# Reshaping a nanobody against a YbaB/EbfC protein

Let us begin with the surface the nanobody covered: one face of a helix, a strand beside it, and the loop leading out of that strand. They belonged to our target, a YbaB/EbfC family DNA-binding protein from Nocardiaceae.

The target sequence: MTHARTTELDALVGRVQHRLDILRETHEQLDRIRFRVTSPDNLVTVVADGSGAMVELELAENLRSVSARRLSSTIATVAADAALAALDQREAILQSLQASLTDS

The starting nanobody, numbered sequentially along its chain: QVQLVESGGGLVQAGGSLRLSCAASGFTFNNYTMNWFRRAPGKEREFVAAIFGYSGSTFYTDSVQGRFTISRDHAKNTVSLQMNSLRPEDTAVYYCAAEAYSPDGPPDYWGQGTRVTVSA

Predicted complex (target, then binder):
Amino acid sequence: MTHARTTELDALVGRVQHRLDILRETHEQLDRIRFRVTSPDNLVTVVADGSGAMVELELAENLRSVSARRLSSTIATVAADAALAALDQREAILQSLQASLTDS
Amino acid sequence: QVQLVESGGGLVQAGGSLRLSCAASGFTFNNYTMNWFRRAPGKEREFVAAIFGYSGSTFYTDSVQGRFTISRDHAKNTVSLQMNSLRPEDTAVYYCAAEAYSPDGPPDYWGQGTRVTVSA
């Protein structure tokens, strides 16, 4: 009776499903964001996630000659750099999502 | 093609100053940690200075702290190393290196090096 309308609905459903797949893939990309930054002296490593939150902090075992003030400053610097790197990747992924949804 | 090109090396007397420059072509520094390394005759390459790509914070090896200053110029796409109060032990080939933000690995790109000789 309405084969043309059924074909139109199938095409619409396919377009919606494709956009949902793009959104799911983007969500997975965002969840996988991890940026690891190590200080040049190799004493401090921070991992940041896609929100810029520090999810790991690693300190070398040989901290004997490093003052608490210098160590604190290094941690803060490395964490800030890791967070900014992760947030930049998040922005790039969101811009790619916008482009993909515009084309579809 | 990605390239880093150092310049500004030369011969200088102890107590003098030199300014090294590293020009990038084929990419921009903005999302890289930029480093200076040096190799003295008969020694392994060693870290000298770094400037973080996102924060712009600087790090120095202890022997150059207070004497050397790393800086970058985003408009010219260059990183510089101002070397003051030079000592004979600073004699080395100096290398510029760029490290992309990624999970692992050494610096991704290296310059050819520029020679600095500090005479007594």

At the outset, the binder's CDR2 lay along the helix and against target P40 in the loop. Binder Y101, from CDR3, reached between strand and helix, and framework D62 formed a salt bridge with target R70. Each step made replacements in the incumbent, the best design up to that point. All the structures and binding changes here were computed, and none was measured.

## 1. S55T

The S55T variant was predicted to leave the binder better able to bind the target. In CDR2, S55 had hydrogen-bonded to target D81 through both backbone and side chain. Threonine kept those bonds and also rested against target A80. Its extra methyl group probably added packing on the helix without sacrificing the hydroxyl. This variant became the incumbent.

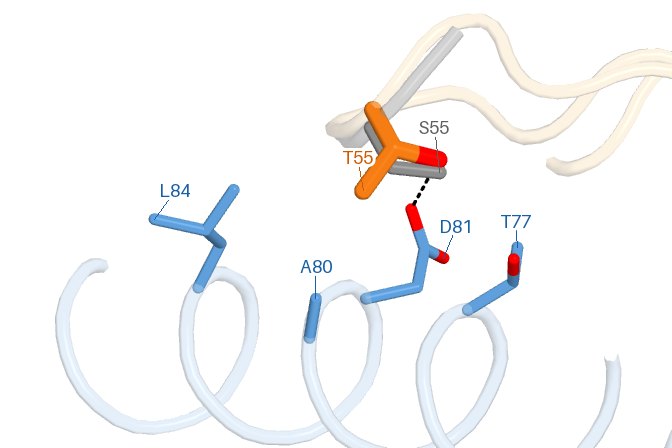
S55T, with the old side chain in gray, the new one in orange, and target T77, A80, D81 and L84 in blue. Only one of the repeated predictions is pictured each time, with dashes for its possible hydrogen bonds; the text goes by what most predictions agree on, which may be fewer bonds.

## 2. G53E/Y101W/S102D

On this prediction, G53E/Y101W/S102D would make binding much weaker. Binder G53 had grazed target D81, Y101 had hydrogen-bonded to it, and S102 had brushed target F35. The variant could not be placed reliably. A new carboxylate near D81 may have been repelled, or tryptophan may have been too bulky, but the effects could not be separated.

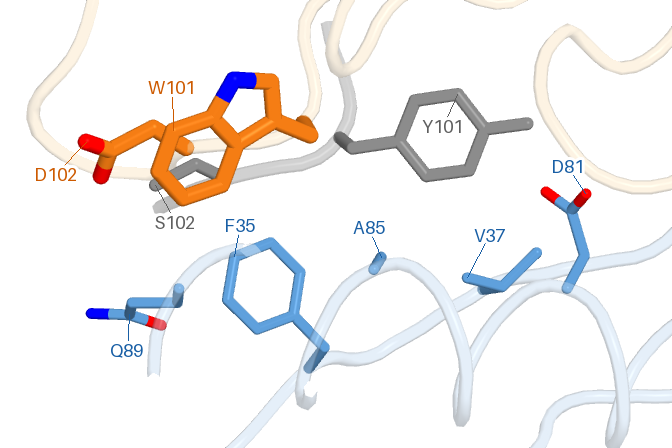
Y101W and S102D, laid onto the earlier design's pose, near target F35, V37, D81 and A85.

## 3. Y101R

Y101R came out of the calculation as a probable impairment. The CDR3 tyrosine had lain against target F35 and V37 while hydrogen-bonding to D81. You might expect arginine to suit that aspartate, yet no dependable arrangement emerged. A flexible, charged chain was presumably a poor substitute for a ring beside those hydrophobic strand residues.

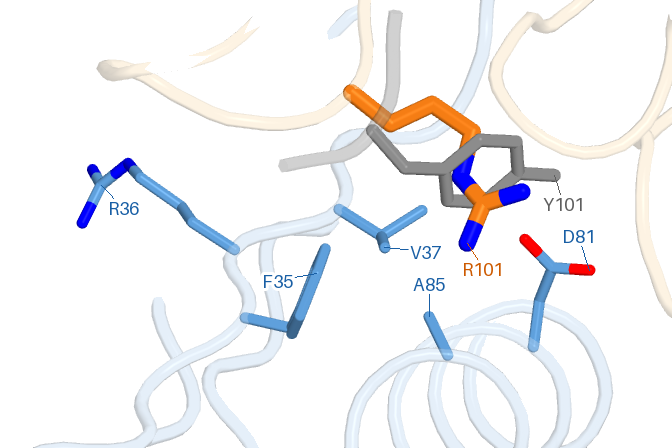
Y101R beside target F35, R36, V37, D81 and A85.

## 4. F59Y/S102T/P103K

Our model suggested that F59Y/S102T/P103K hindered recognition of the target. F59, in CDR2, had covered target P40 and T74. In CDR3, P103 had leaned on target F35, which S102 only skimmed. Making nonpolar contacts more polar may have been costly, but the variant's position was too uncertain to single out any replacement.

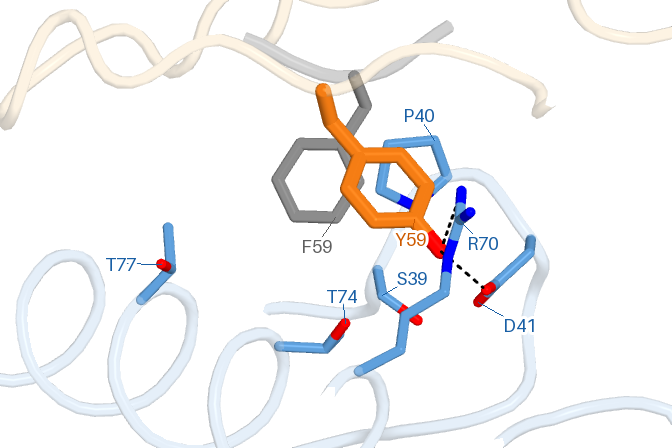
F59Y near target S39, P40, D41 and T74.

## 5. Y101F

Y101F, when placed in the incumbent, shifted predicted binding unfavorably. Phenylalanine kept the ring but lacked the hydroxyl, so its side chain could not hydrogen-bond to target D81. The modelled complex was unreliable, but the likely lesson was that a ring against target F35 and V37 did only part of tyrosine's job.

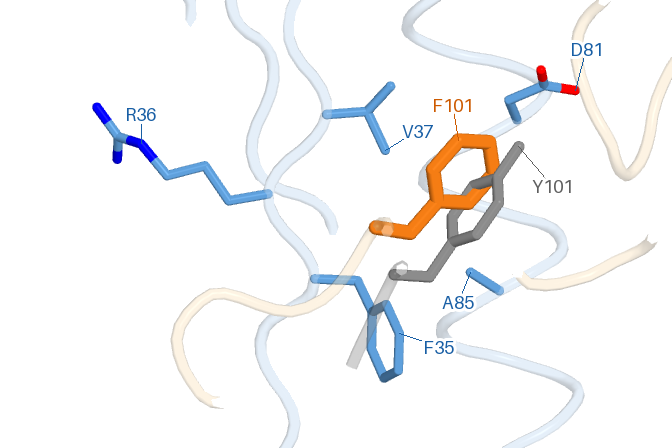
Y101F with target F35, V37 and D81.

## 6. F52A/Y101G/S102K

The F52A/Y101G/S102K variant was expected to be far less able to bind. F52, in CDR2, had spanned the target from loop residue P40 to helix residues T77, V78 and D81, much as binder Y101 joined strand to helix. Both rings were removed, a lysine replaced the serine near target F35, and no convincing complex remained. Lost packing was a plausible cause, though each replacement's share was unknown.

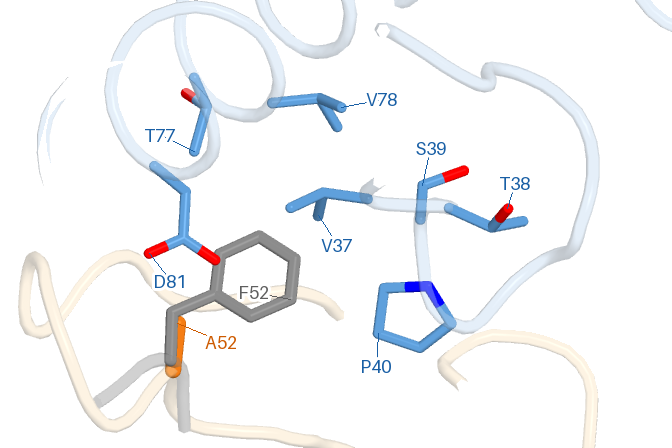
F52A among target P40, T77, V78 and D81.

## 7. F52G/T55A/F59V

By this prediction, F52G/T55A/F59V would weaken binding greatly. These replacements all trimmed CDR2, removing the rings that had met target P40 and the helix, along with the hydroxyl bonded to target D81. The binder found no clear seat, perhaps because the smaller residues could no longer fill the interface.

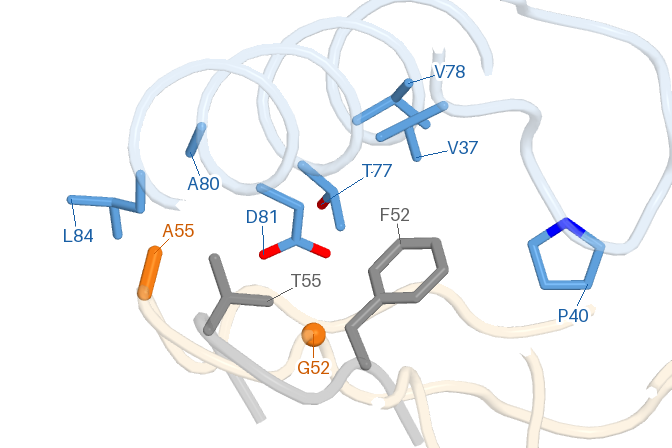
T55A and F52G facing target P40, T77, V78, A80 and D81.

## 8. T55Y

For T55Y, the computed verdict was a probable large impairment. The binder's threonine had fitted closely against target A80 and D81. Tyrosine also offered a hydroxyl, but at the far end of a ring, probably too distant to make the same bond to D81. That remained an inference, since its placement was unresolved.

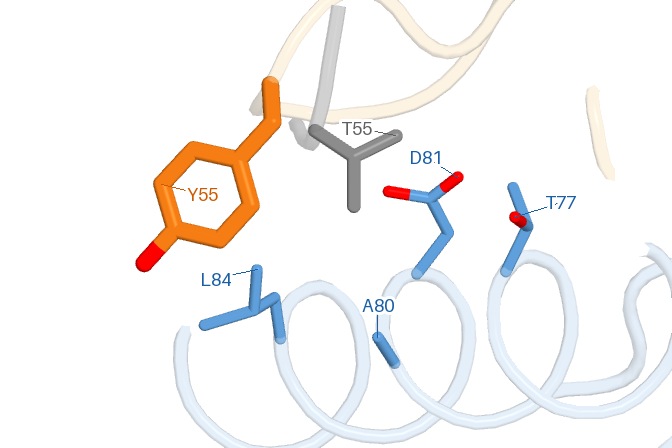
T55Y beside target T77, A80, D81 and L84.

## 9. P103I

Our model suggested that P103I enhanced recognition of the target. The CDR3 proline had rested on target F35, whereas isoleucine lay against target R34 and R36. Binder Y101 gained a backbone-to-backbone hydrogen bond with R36. Over in CDR2, G53 gained a backbone hydrogen bond to target D81, and Y54 settled against that same residue.

Releasing proline's constraint may have let CDR3 align with the strand, while isoleucine could suit the aliphatic stems of the arginines. The incumbent now carried S55T/P103I.

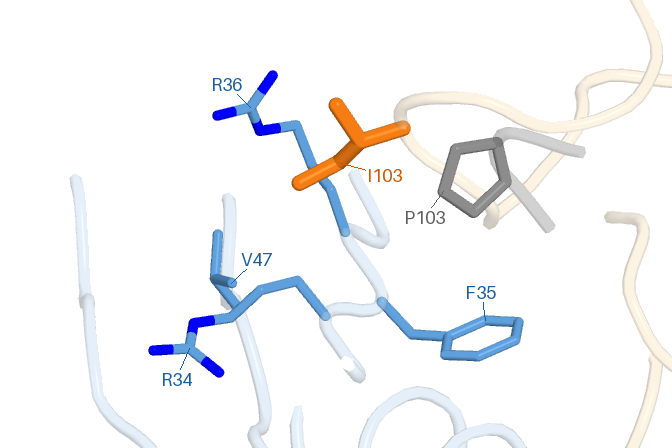
P103I near target R34, F35, R36 and V47.

## 10. S102G

Placed in the incumbent, S102G shifted modelled binding sharply for the worse. Serine had by now been sitting against target F35, but glycine only grazed target R36. The new contacts of binder G53, Y54 and Y101 all disappeared. A salt bridge from binder D104 to target R36, and packing of binder F59 on target T77, did not compensate. Glycine may have left CDR3 too flexible to hold its alignment.

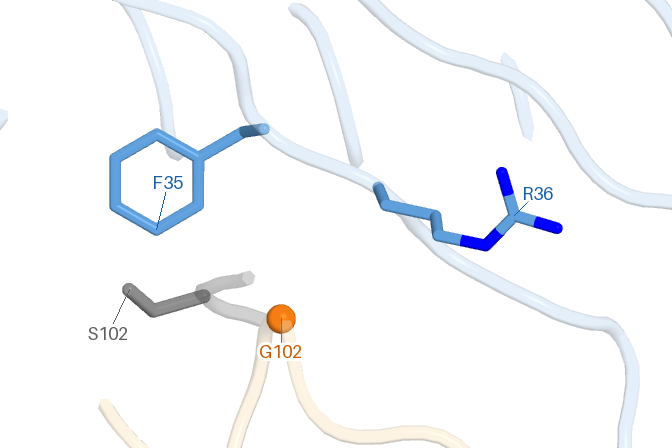
S102G beside target F35 and R36.

## 11. T55W

The T55W variant was predicted to leave the binder much less able to engage the target. Threonine's hydroxyl, a partner for target D81, gave way to a large indole, and no trustworthy pose resulted. Taken with the tyrosine result, this suggested little room beside target A80 and D81.

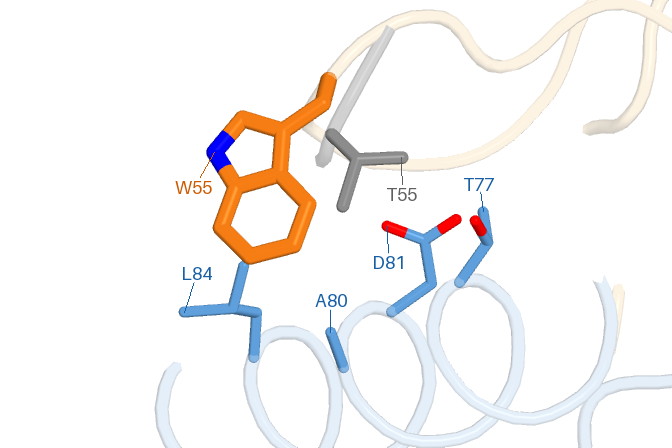
T55W with target T77, A80, D81 and L84.

## 12. I103Q

On this prediction, I103Q would make binding weaker. Glutamine kept isoleucine's contact with target R34 but lost the one with R36. Binder Y101 also lost its backbone bond to R36, and binder S102 its packing on target F35. Simply avoiding proline seemed insufficient: the branched, nonpolar side chain probably helped seat CDR3.

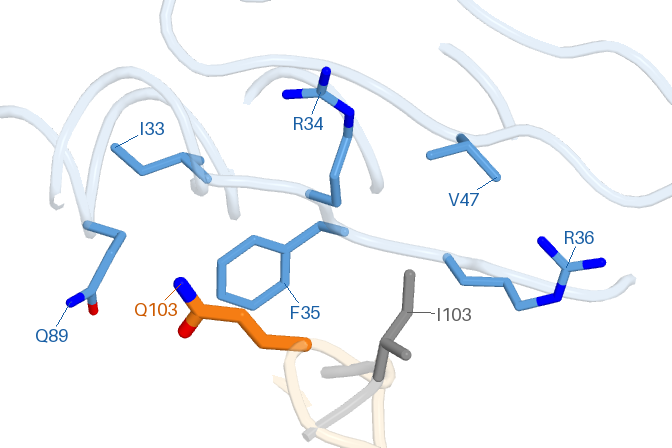
I103Q near target R34, F35 and R36.

## 13. N31F/S57H/S102I

N31F/S57H/S102I was a probable impairment in the model. In CDR1, F31 pressed on target F35 and A85, which asparagine had only brushed. Binder H57 made fuller contact with target T77, I102 stayed against target F35, and Y101 reached target A85. However, binder G53 lost its backbone bond to target D81. That loss may have outweighed the added packing, though it could not be traced to one replacement.

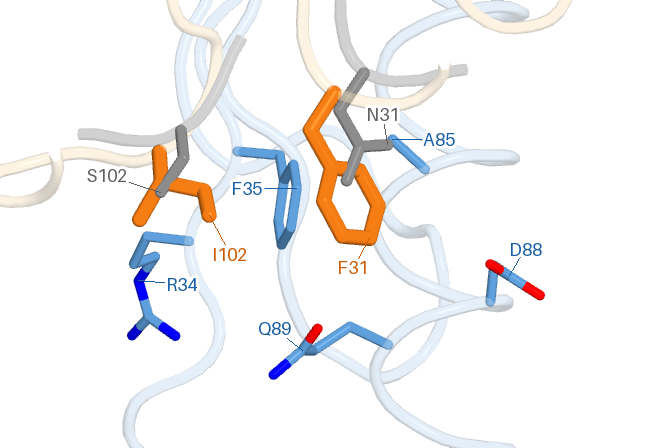
N31F and S102I with target R34, F35, A85 and D88.

## 14. Y101D

Our model suggested that Y101D severely hindered recognition. Tyrosine had tied the binder to target F35, R36, V37 and D81, and with aspartate the complex could not be positioned with confidence. Losing the ring while bringing a negative charge toward D81 may explain the size of the setback.

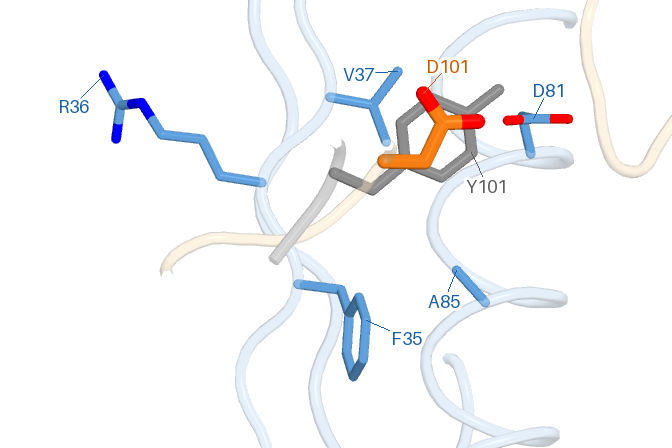
Y101D beside target F35, R36, V37 and D81.

## 15. N31T

N31T, introduced into the incumbent, moved predicted binding in an unfavorable direction. This CDR1 position traded glancing contact with target F35 and A85 for an equally light touch on D88. The backbone bonds from binder G53 to target D81 and from binder Y101 to target R36 were lost, for reasons the local contacts did not explain.

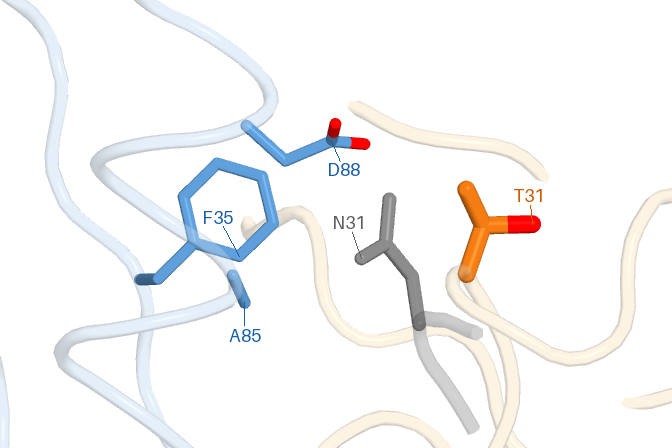
N31T near target F35, A85 and D88.

## 16. Y54R/F59M/E99L

The Y54R/F59M/E99L variant was predicted to be better able to bind the target. In CDR2, R54 preserved tyrosine's backbone bond to target D81 and its packing along D81, L84, A85 and D88, while turning the hydrogen bond with D88 into a salt bridge. Binder M59 stayed on target P40 and exchanged T74 for D41. In CDR3, L99 lightly met target P40, where glutamate had made no lasting contact. The backbone bond with target R36 passed from binder Y101 to S102.

Adding a positive charge and removing a negative one plausibly suited the acidic stretch of helix, but no replacement was tested alone. All three were kept.

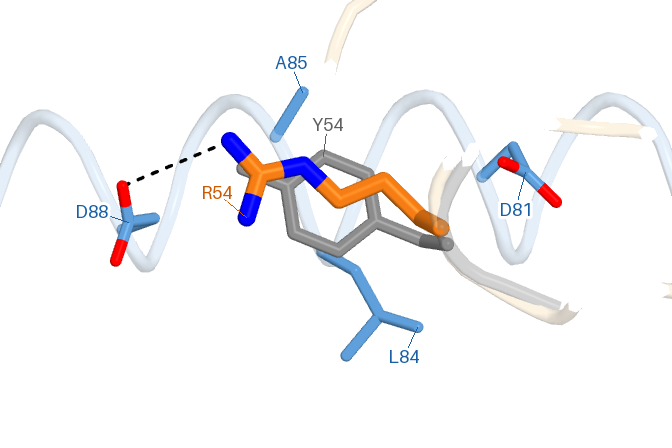
Y54R along target D81, L84, A85 and D88.

## What this target wanted

The best design carried Y54R/S55T/F59M/E99L/P103I. It was predicted to bind far better than the start, with moderate confidence in its modelled interface.

Its sequence: QVQLVESGGGLVQAGGSLRLSCAASGFTFNNYTMNWFRRAPGKEREFVAAIFGRTGSTMYTDSVQGRFTISRDHAKNTVSLQMNSLRPEDTAVYYCAALAYSIDGPPDYWGQGTRVTVSA

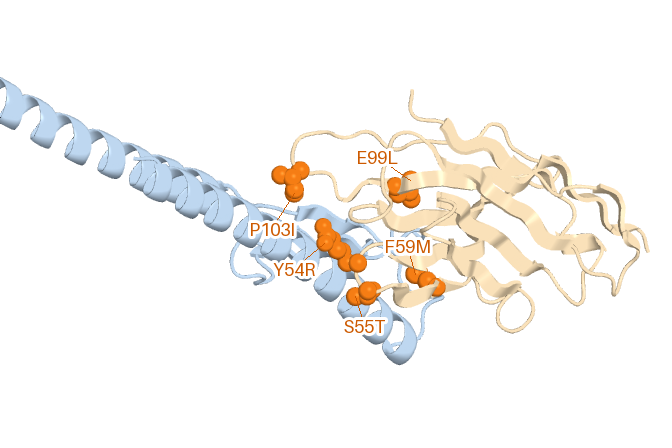
The whole final complex, with the target in pale blue, the binder in pale orange, and side chains that differ from the start as orange spheres.

So what should you take away? The predictions favored a binder organized around target D81, with hydrogen bonds from the backbone of binder positions 53 to 55 and the side chains of T55 and Y101. They preferred a small hydroxyl-bearing residue at 55, threonine above serine, and tyrosine at 101 over every alternative tried.

Along the target's strand, they favored binder S102 and a branched, nonpolar I103, with CDR3 backbone pairing to target R36. Around target P40, the best design kept a mostly hydrophobic cradle of binder N35, F47, A50, F52 and M59. Its salt bridges joined binder D62 to target R70 and binder R54 to target D88, although R54, M59 and L99 were supported only as a set.

The predictions argued against bulky rings at binder position 55, charge at 101, glycine at 102, glutamine at 103, threonine at 31, and combinations that stripped away F52. Extra contacts elsewhere did not pay when the backbone bonding to target D81 was disturbed.